Start with a tryptophan. It sits just ahead of the first cysteine in a W-C-P-Y-C stretch of the target, a TlpA family protein disulfide reductase from Massilia. Proteins of this family typically use such a cysteine pair to handle disulfide bonds. The binder is a nanobody, a single antibody domain that reaches its target mainly through three loops, CDR1 to CDR3.

Every structure and binding effect described here is computed, not measured.

Target sequence: MKFRAARWLSCLAGLVLAGAAHAATVPAPGQQVALPQLAAAAGVSPSLMQGKVVVVAWFASWCPYCMHEAPQLQRLFAANQDRIVVVGVNVEKGDPGQAAKVKEWVARFGWTFPVVLDGTALERVTGKPKGIPSMVVLGRSGVVHQVESGEMLDEDFEDIAAFARREVP

Starting binder: QVQLQESGGGLVQPGGSLRLSCAASGSIGRIYKMGWYRQVPGKERELVATIDDSGIEEFADSARGRFTISRGNAKNTVYLQMNNLKPEDTAVYYCWSVFLDRIARETWGQGTQVTVSS

Predicted starting complex, target first:
């Protein structure tokens, strides 16, 4: 039988490599996110996410806008634990002392929700934001309700709380 | 849109020195932080050194004591002075920066090769 390896060579291959990695972006409102896969990637029980609003928030210890927003995110979560699950995603994977920096951050801002140190698996589900702070708000079925890029005002956090009360009466 | 242009890479003998330069252009915001990462093929990119707009520096353990980092007077340029280079410093070196313009964004250069071999 003739060997046809030369035919597949033309198709690779050489093109594929660079382009694919960049395409992932945070999903748009109305898109579906698979909550079981998100929960697994975040290290939380899938049952904890089912029936709740899910907030995914990206941050870095070097980010001044993230520092300004961090207390508001904790207030949102603390007041709405029966309706909202929050997952913080630290973008500093591979940076020296990441775990220590995140531990200090959590202590400084009193965060009581999970923080993911390696967002690689999570970002395959949600995409990766181009800048921080960034936030994705998912309805109880995993449909994207809201995508935020940049620091939010107190009123914006109150709007998320109001959405959660409607979504999870 | 910010772009980063690296220069100064090359081939050097063990114990030698190189100076890397990186210039940012096209900025529409404030350059908050600049620095250098490096990558050996097949491994994850790792931090080498950073410097923020207040002059606070951060170094990987492998770089501390051998490398120095500084910003130019206009604050849109970063320099990495690498001394006492070792074969394990062989990598592609990427300029990295953080810009603030309502969000914080990372921007990466295209990389410059540093090769340390006899």
């Amino acid at each position: 039988m003739k060997f046809r390896a030369a035919r597949w060579l033309s198709c690779l291959a050489g093109l594929v490599l660079a382009g694919a990695a960049h395409a992932a972006t945070v999903p748009a409102p109305g898109q579906q996110v698979a909550l079981p896969q998100l929960a697994a990637a975040a290290g939380v029980s899938p049952s904890l996410m089912q029936g709740k609003v899910v907030v995914v928030a990206w941050f870095a210890s070097w980010c001044p806008y993230c520092m300004h927003e961090a207390p508001q995110l904790q207030r949102l979560f603390a007041a709405n634990q029966d309706r909202i699950v929050v997952v913080g995603v630290n973008v500093e994977k591979g940076d020296p002392g990441q775990a220590a920096k995140v531990k200090e951050w959590v202590a400084r801002f009193g965060w009581t929700f999970p923080v993911v140190l390696d967002g690689t698996a999570l970002e395959r589900v949600t995409g990766k934001p181009k800048g921080i702070p960034s936030m994705v708000v998912l309805g109880r079925s995993g449909v994207v309700h809201q995508v935020e890029s940049g620091e939010m005002l107190d009123e914006d956090f109150e709007d998320i709380a109001a959405f959660a009360r409607r979504e999870v009466p | 849109q910010v772009q980063l242009q690296e220069s100064g890479g090359g081939l050097v003998q063990p114990g030698g020195s190189l100076r890397l330069s990186c210039a940012a252009s096209g900025s529409i915001g404030r350059i908050y932080k600049m620095g250098w990462y490096r990558q050996v093929p097949g491994k994850e990119r790792e931090l080498v050194a950073t410097i923020d707009d207040s002059g606070i520096e951060e170094f990987a353990d492998s770089a501390r004591g051998r490398f120095t980092i500084s910003r130019g007077n206009a604050k849109n340029t970063v320099y990495l002075q690498m001394n006492n280079l070792k074969p394990e410093d062989t990598a592609v070196y990427y300029c990295w920066s953080v810009f603030l313009d309502r969000i914080a964004r990372e921007t990466w250069g295209q990389g410059t090769q540093v090769t340390v071999s006899s």

Residues are numbered sequentially along each chain, not by an antibody scheme. The tryptophan is therefore W62, and in the starting model W96, V98, A104 and E106 of the binder's CDR3 all pack on it. Each step below edits the binder only, and starts from the working design, meaning the best predicted so far. Try to guess each answer before reading on.

### Step 1: I103->R

I103 sits in CDR3 and packs on the target's S149. Would swapping the working design for the I103->R variant improve our predicted hit?

No, the model expects a setback, so I103 stays. The arginine variant gets no trustworthy placement, so its contacts can't be read. A long, charged side chain probably suits this spot poorly.

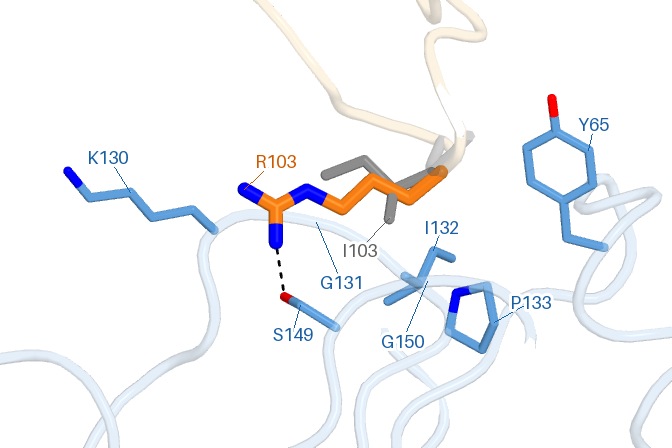
I103->R near the target's K130, G131, I132 and S149, with the old side chain gray, the new one orange and target residues blue. These views use one predicted model apiece and draw its polar contacts as dashes; a bond that most other predictions lack is treated as absent in the text.

### Step 2: E58->D

E58, in CDR2, forms a salt bridge with the target's K101. What is the expected binding outcome of E58->D?

Probably unchanged binding, and the working design keeps E58. D58 still makes the salt bridge to K101. The likely reason is simple: aspartate is shorter but carries the same negative charge.

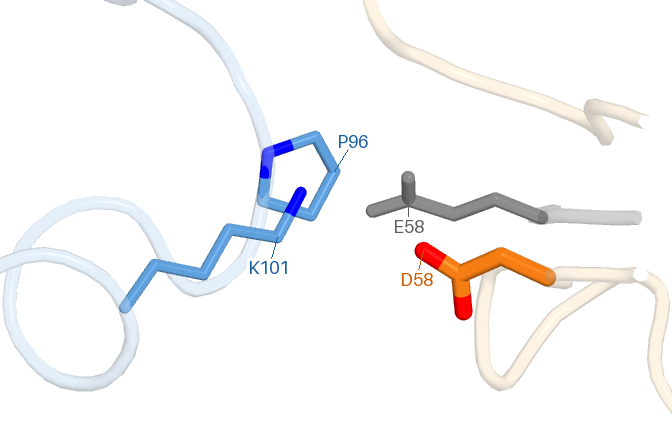
E58->D beside the target's K101 and P96.

### Step 3: L100->W

L100, in CDR3, packs on the target's P64 and Y65. Would the L100->W variant be predicted to bind less well than the working design?

Yes, far less well, and L100 is kept. The model can't place this variant with any confidence. Tryptophan is much bulkier than leucine, so it may simply be too large here.

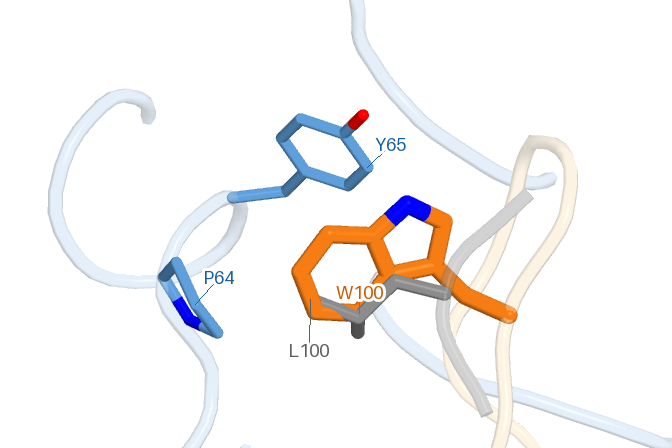
L100->W against the target's P64 and Y65.

### Step 4: I103->L

Back to I103 and its packing on S149. Does I103->L make this a weaker binder, by prediction?

No, a stronger one, and L103 joins the working design. The new side chain packs on G131 and I132 as well as S149. Leucine is the same size as isoleucine but branches differently, which may let it touch more of the target.

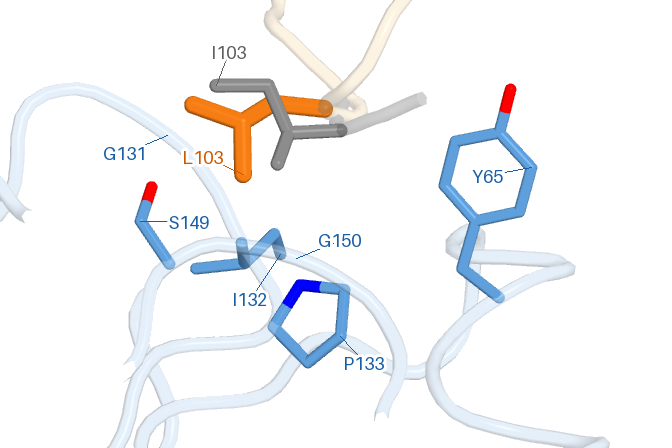
I103->L near the target's G131, I132 and S149.

### Step 5: S54->A

S54, in CDR2, has no steady contact with the target. If you can, please tell me: with S54->A, does the binder become less sticky in the model?

No, about equally sticky, so the working design is left alone. A54 makes no steady contact either. Losing a small hydroxyl that touches nothing would be expected to matter little.

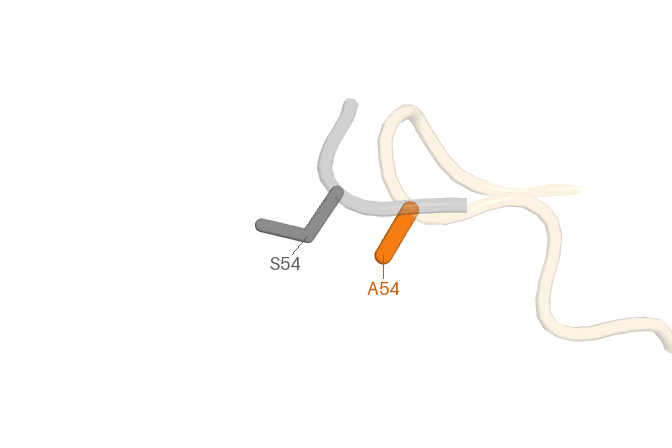
S54->A, with no target residue close enough to be drawn.

### Step 6: W96->G

W96, in CDR3, packs on the target's W62, one aromatic side chain against another. Would swapping the working design for the W96->G variant improve the predicted hit?

No, it is a large predicted setback, and W96 stays. The variant has no reliable pose. Glycine has no side chain to offer W62, so losing that aromatic surface is the likely cause.

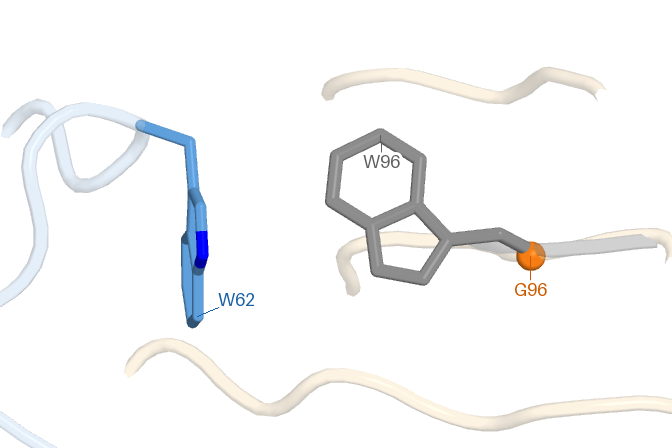
W96->G at the target's W62, with the variant laid onto the earlier design's pose.

### Step 7: D101->G

D101, in CDR3, makes a hydrogen bond to the target's Y65 through its backbone. What is the expected binding outcome of D101->G?

Probably improved binding, and G101 is carried forward. The backbone hydrogen bond to Y65 survives, and the neighboring A104 now packs on Y65 too. Since the bond never depended on the aspartate side chain, removing that side chain plausibly costs little; the added A104 contact may account for some of the gain.

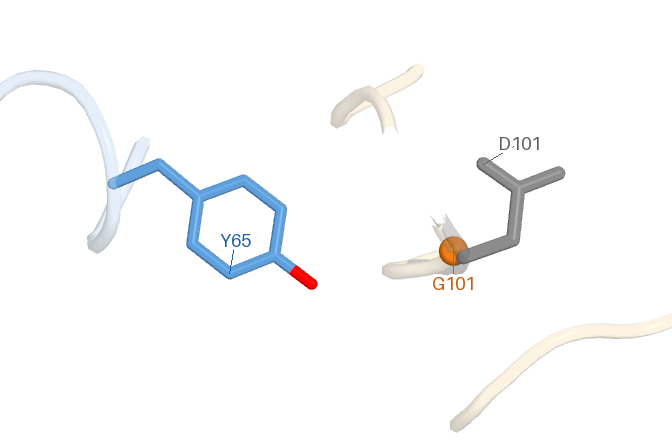
D101->G beside the target's Y65.

### Step 8: S54->D with L103->G

Two edits arrive together. S54 touches nothing steadily, while L103 packs on G131, I132 and S149. Would this double variant be predicted to bind less well than the working design?

Yes, far less well, and neither edit is kept. D54 still makes no steady contact, and G103 only grazes Y65, I132 and G150. R102 also loses a hydrogen bond to the backbone of S149, and A104 loses its packing on Y65. The missing side chain at 103 is a natural suspect, but the edits weren't separated.

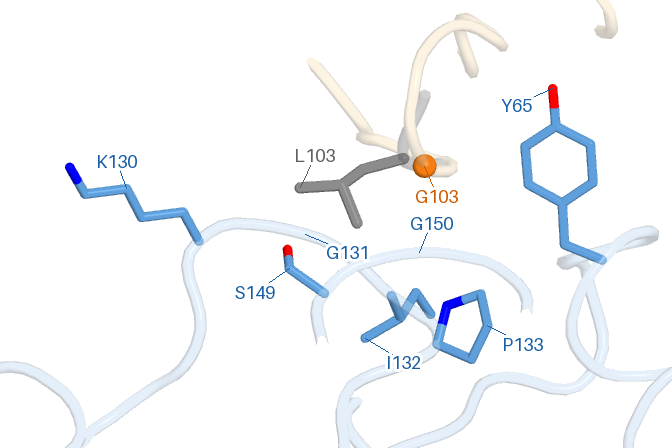
L103->G near the target's Y65, I132, S149 and G150.

### Step 9: L103->F with E106->D

L103 packs on G131, I132 and S149. E106, also in CDR3, packs on W62 while sitting close to D95, a target residue of like charge. Does this pair of edits make a weaker binder, by prediction?

No, a stronger one, and both edits enter the working design. F103 packs on K130 and G131. D106 still packs on W62 and still sits near D95, while A104 loses its packing on C63. These contacts don't clearly explain the gain, and neither edit can claim it alone.

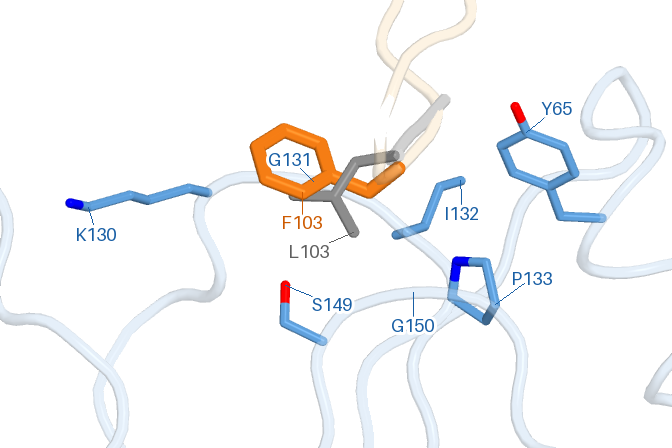
L103->F near the target's K130, G131, I132 and S149.

### Step 10: V98->M with F103->M

V98, in CDR3, packs on W62; F103 packs on K130 and G131. If you can, please tell me: with both changed to methionine, does the binder become less sticky in the model?

Yes, far less sticky, so both edits are dropped. Oddly, the edited positions keep their contacts: M98 packs on W62, and M103 on K130, G131 and S149. The losses are elsewhere, as Y32 lets go of P64 and W96 of W62. Losing those two aromatic contacts may explain the drop, though not which methionine is responsible.

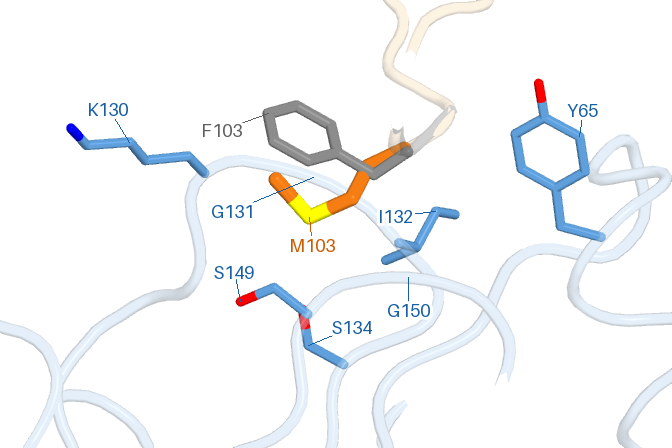
F103->M near the target's K130, G131 and S149.

### Step 11: R102->P with F103->P

R102, in CDR3, makes only faint contact with Y65, S149, G150 and E151. F103 packs on K130 and G131. Would swapping the working design for this double-proline variant improve the predicted hit?

No, a large setback is predicted, and neither proline is kept. P102 has no steady contact, P103 packs on G131 and I132, and the backbone hydrogen bond from G101 to Y65 disappears. Proline stiffens a chain, so the pair may disturb the loop, but their effects can't be told apart.

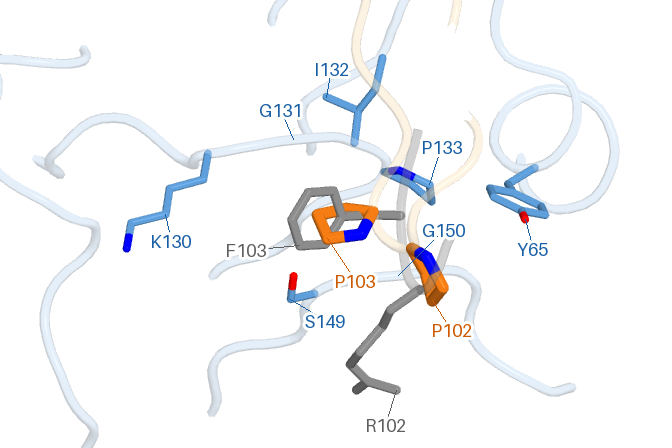
R102->P and F103->P near the target's Y65, G131, I132 and S149.

### Step 12: L100->F

L100 still packs on P64 and Y65. What is the expected binding outcome of L100->F?

Probably much diminished binding, and L100 remains. No dependable pose emerges, so there are no new contacts to compare. An aromatic ring is flat and larger than leucine's side chain, and this spot may not accommodate it.

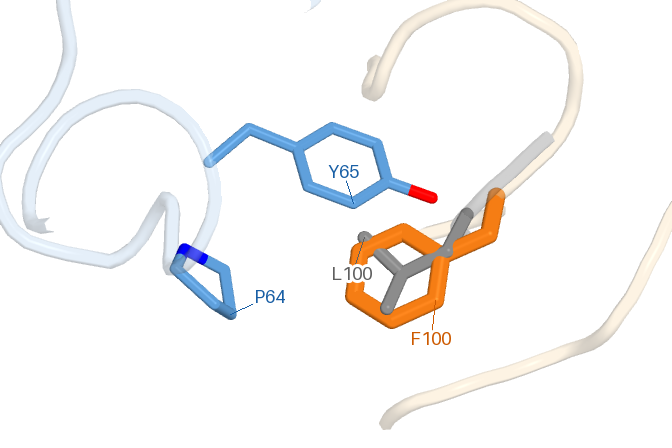
L100->F against the target's P64 and Y65.

### Step 13: F103->T

F103 packs on K130 and G131. Would the F103->T variant be predicted to bind less well than the working design?

No, it is expected to bind better, and T103 is carried forward. Threonine packs on G131, I132 and S149. It is much smaller than phenylalanine and partly polar, which may suit this mixed patch of the target.

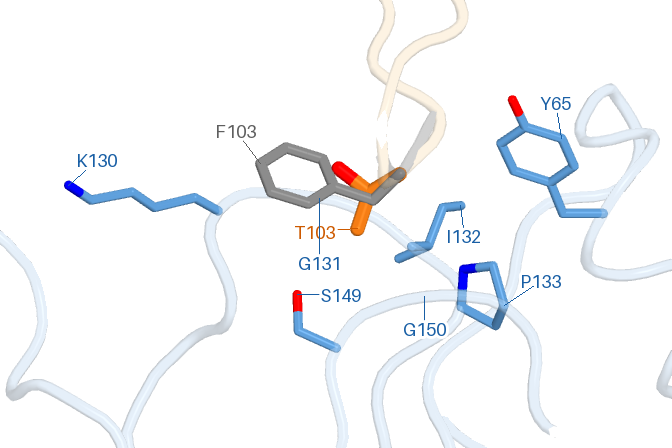
F103->T near the target's G131, I132 and S149.

### Step 14: T103->N with D106->V

T103 packs on G131, I132 and S149. D106 packs on W62, close to the like-charged D95. Does this pair of edits make a weaker binder, by prediction?

Yes, much weaker, and both are left out. The model offers no believable pose, so the contacts give no explanation. Either edit, or the combination, could be at fault.

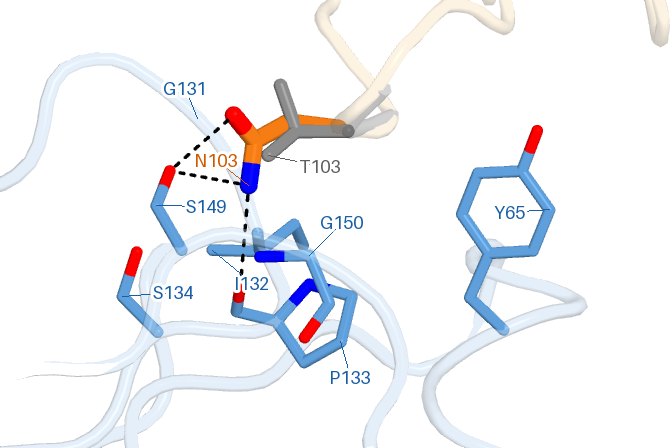
T103->N near the target's G131, I132 and S149.

### Step 15: D106->M

Now D106 changes alone, from the same packing on W62 beside D95. If you can, please tell me: with D106->M, does the binder become less sticky in the model?

Yes, less sticky, so D106 stays. M106 still packs on W62 and no longer puts a negative charge near D95. Relieving that repulsion might have been expected to help, so the contacts don't explain this result.

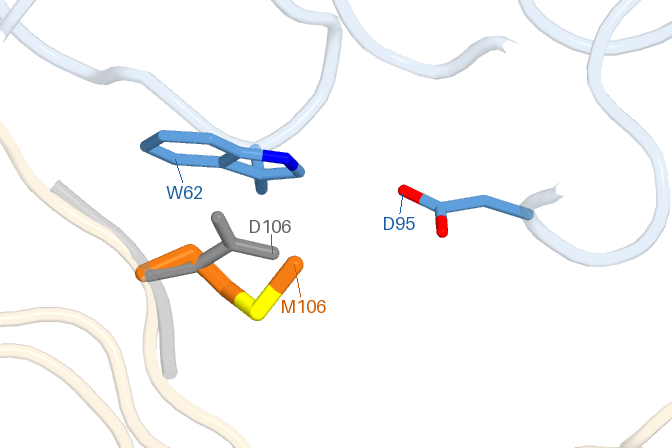
D106->M between the target's W62 and D95.

### Step 16: A104->S

A104, in CDR3, packs on C63 and Y65, and its backbone hydrogen-bonds with the backbone of I132. Would swapping the working design for the A104->S variant improve the predicted hit?

No, a large setback is predicted, and A104 stays. S104 keeps the backbone bond and packs on W62 and C63, but loses Y65. Adding a polar hydroxyl where a small greasy side chain sat may be the problem.

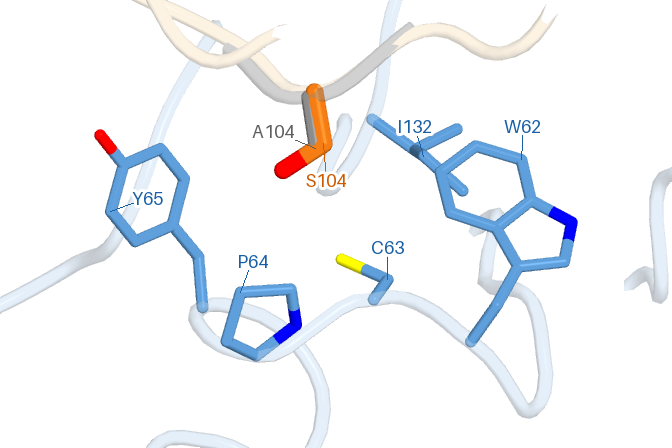
A104->S near the target's W62, C63, Y65 and I132.

### Step 17: A104->P

The same alanine, with the same contacts to C63, Y65 and I132. What is the expected binding outcome of A104->P?

Probably much diminished binding, and A104 is retained. The variant's placement is too uncertain to read. Proline restricts the backbone and its hydrogen bonding, which could upset the pairing with I132.

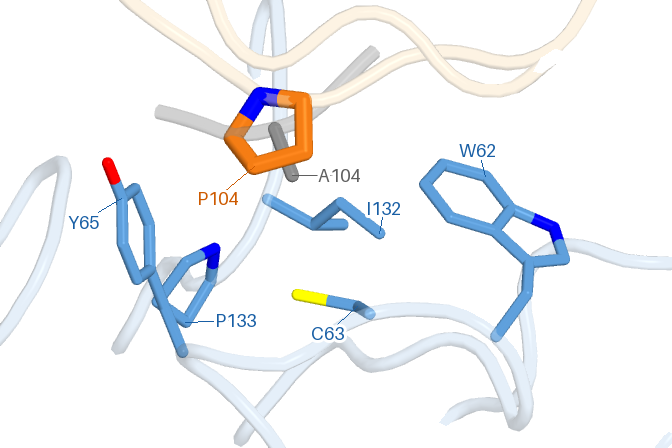
A104->P near the target's C63, Y65 and I132.

### Step 18: E57->T

E57, in CDR2, has no steady contact with the target. Would the E57->T variant be predicted to bind less well than the working design?

No, about as well, so E57 is kept. T57 has no steady contact either, so losing the charge here probably makes little difference.

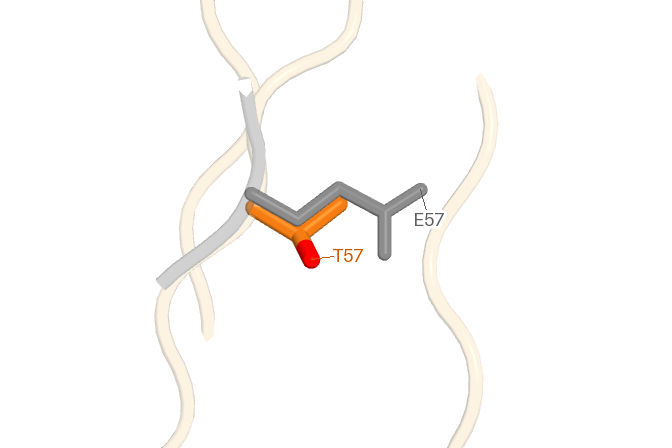
E57->T, with no target residue close enough to be drawn.

### What this target wants from a binder

The best design overall is the one reached with F103->T. It differs from the start by D101->G, I103->T and E106->D, and is predicted to bind far better.

Final binder: QVQLQESGGGLVQPGGSLRLSCAASGSIGRIYKMGWYRQVPGKERELVATIDDSGIEEFADSARGRFTISRGNAKNTVYLQMNNLKPEDTAVYYCWSVFLGRTARDTWGQGTQVTVSS

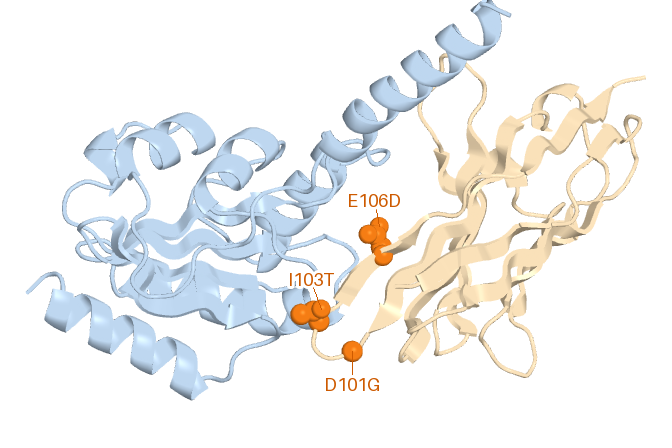
The whole final complex, target pale blue and binder pale orange, with the changed side chains as orange spheres.

The predictions favor a CDR3 built around W62 and its neighbors. Position 96 wants a large aromatic on W62; glycine fails there. V98 packs on W62 too, but was tested only alongside another edit. Position 100 wants leucine against P64 and Y65, and both larger aromatics fail.

At 101, glycine is favored over aspartate, with the backbone bond to Y65 intact. Position 103 is the most tunable: leucine beats isoleucine, and threonine beats phenylalanine, while arginine hurts. Glycine, methionine, proline and asparagine also appear in poor variants there, but always with a second edit, so the case against them is weaker. Position 104 wants a small, nonpolar alanine that also keeps its backbone bond to I132; even serine costs a lot.

At 106, aspartate is favored over methionine despite D95 nearby, for reasons the contacts leave open. Its advantage over glutamate was never tested alone.

Outside CDR3, Y32 packs on P64, and framework residues Y37 and E44 pack on P96 in the final model, though none was edited. The single edits tried at 54, 57 and 58 change little, so the predictions favor spending effort on CDR3 first.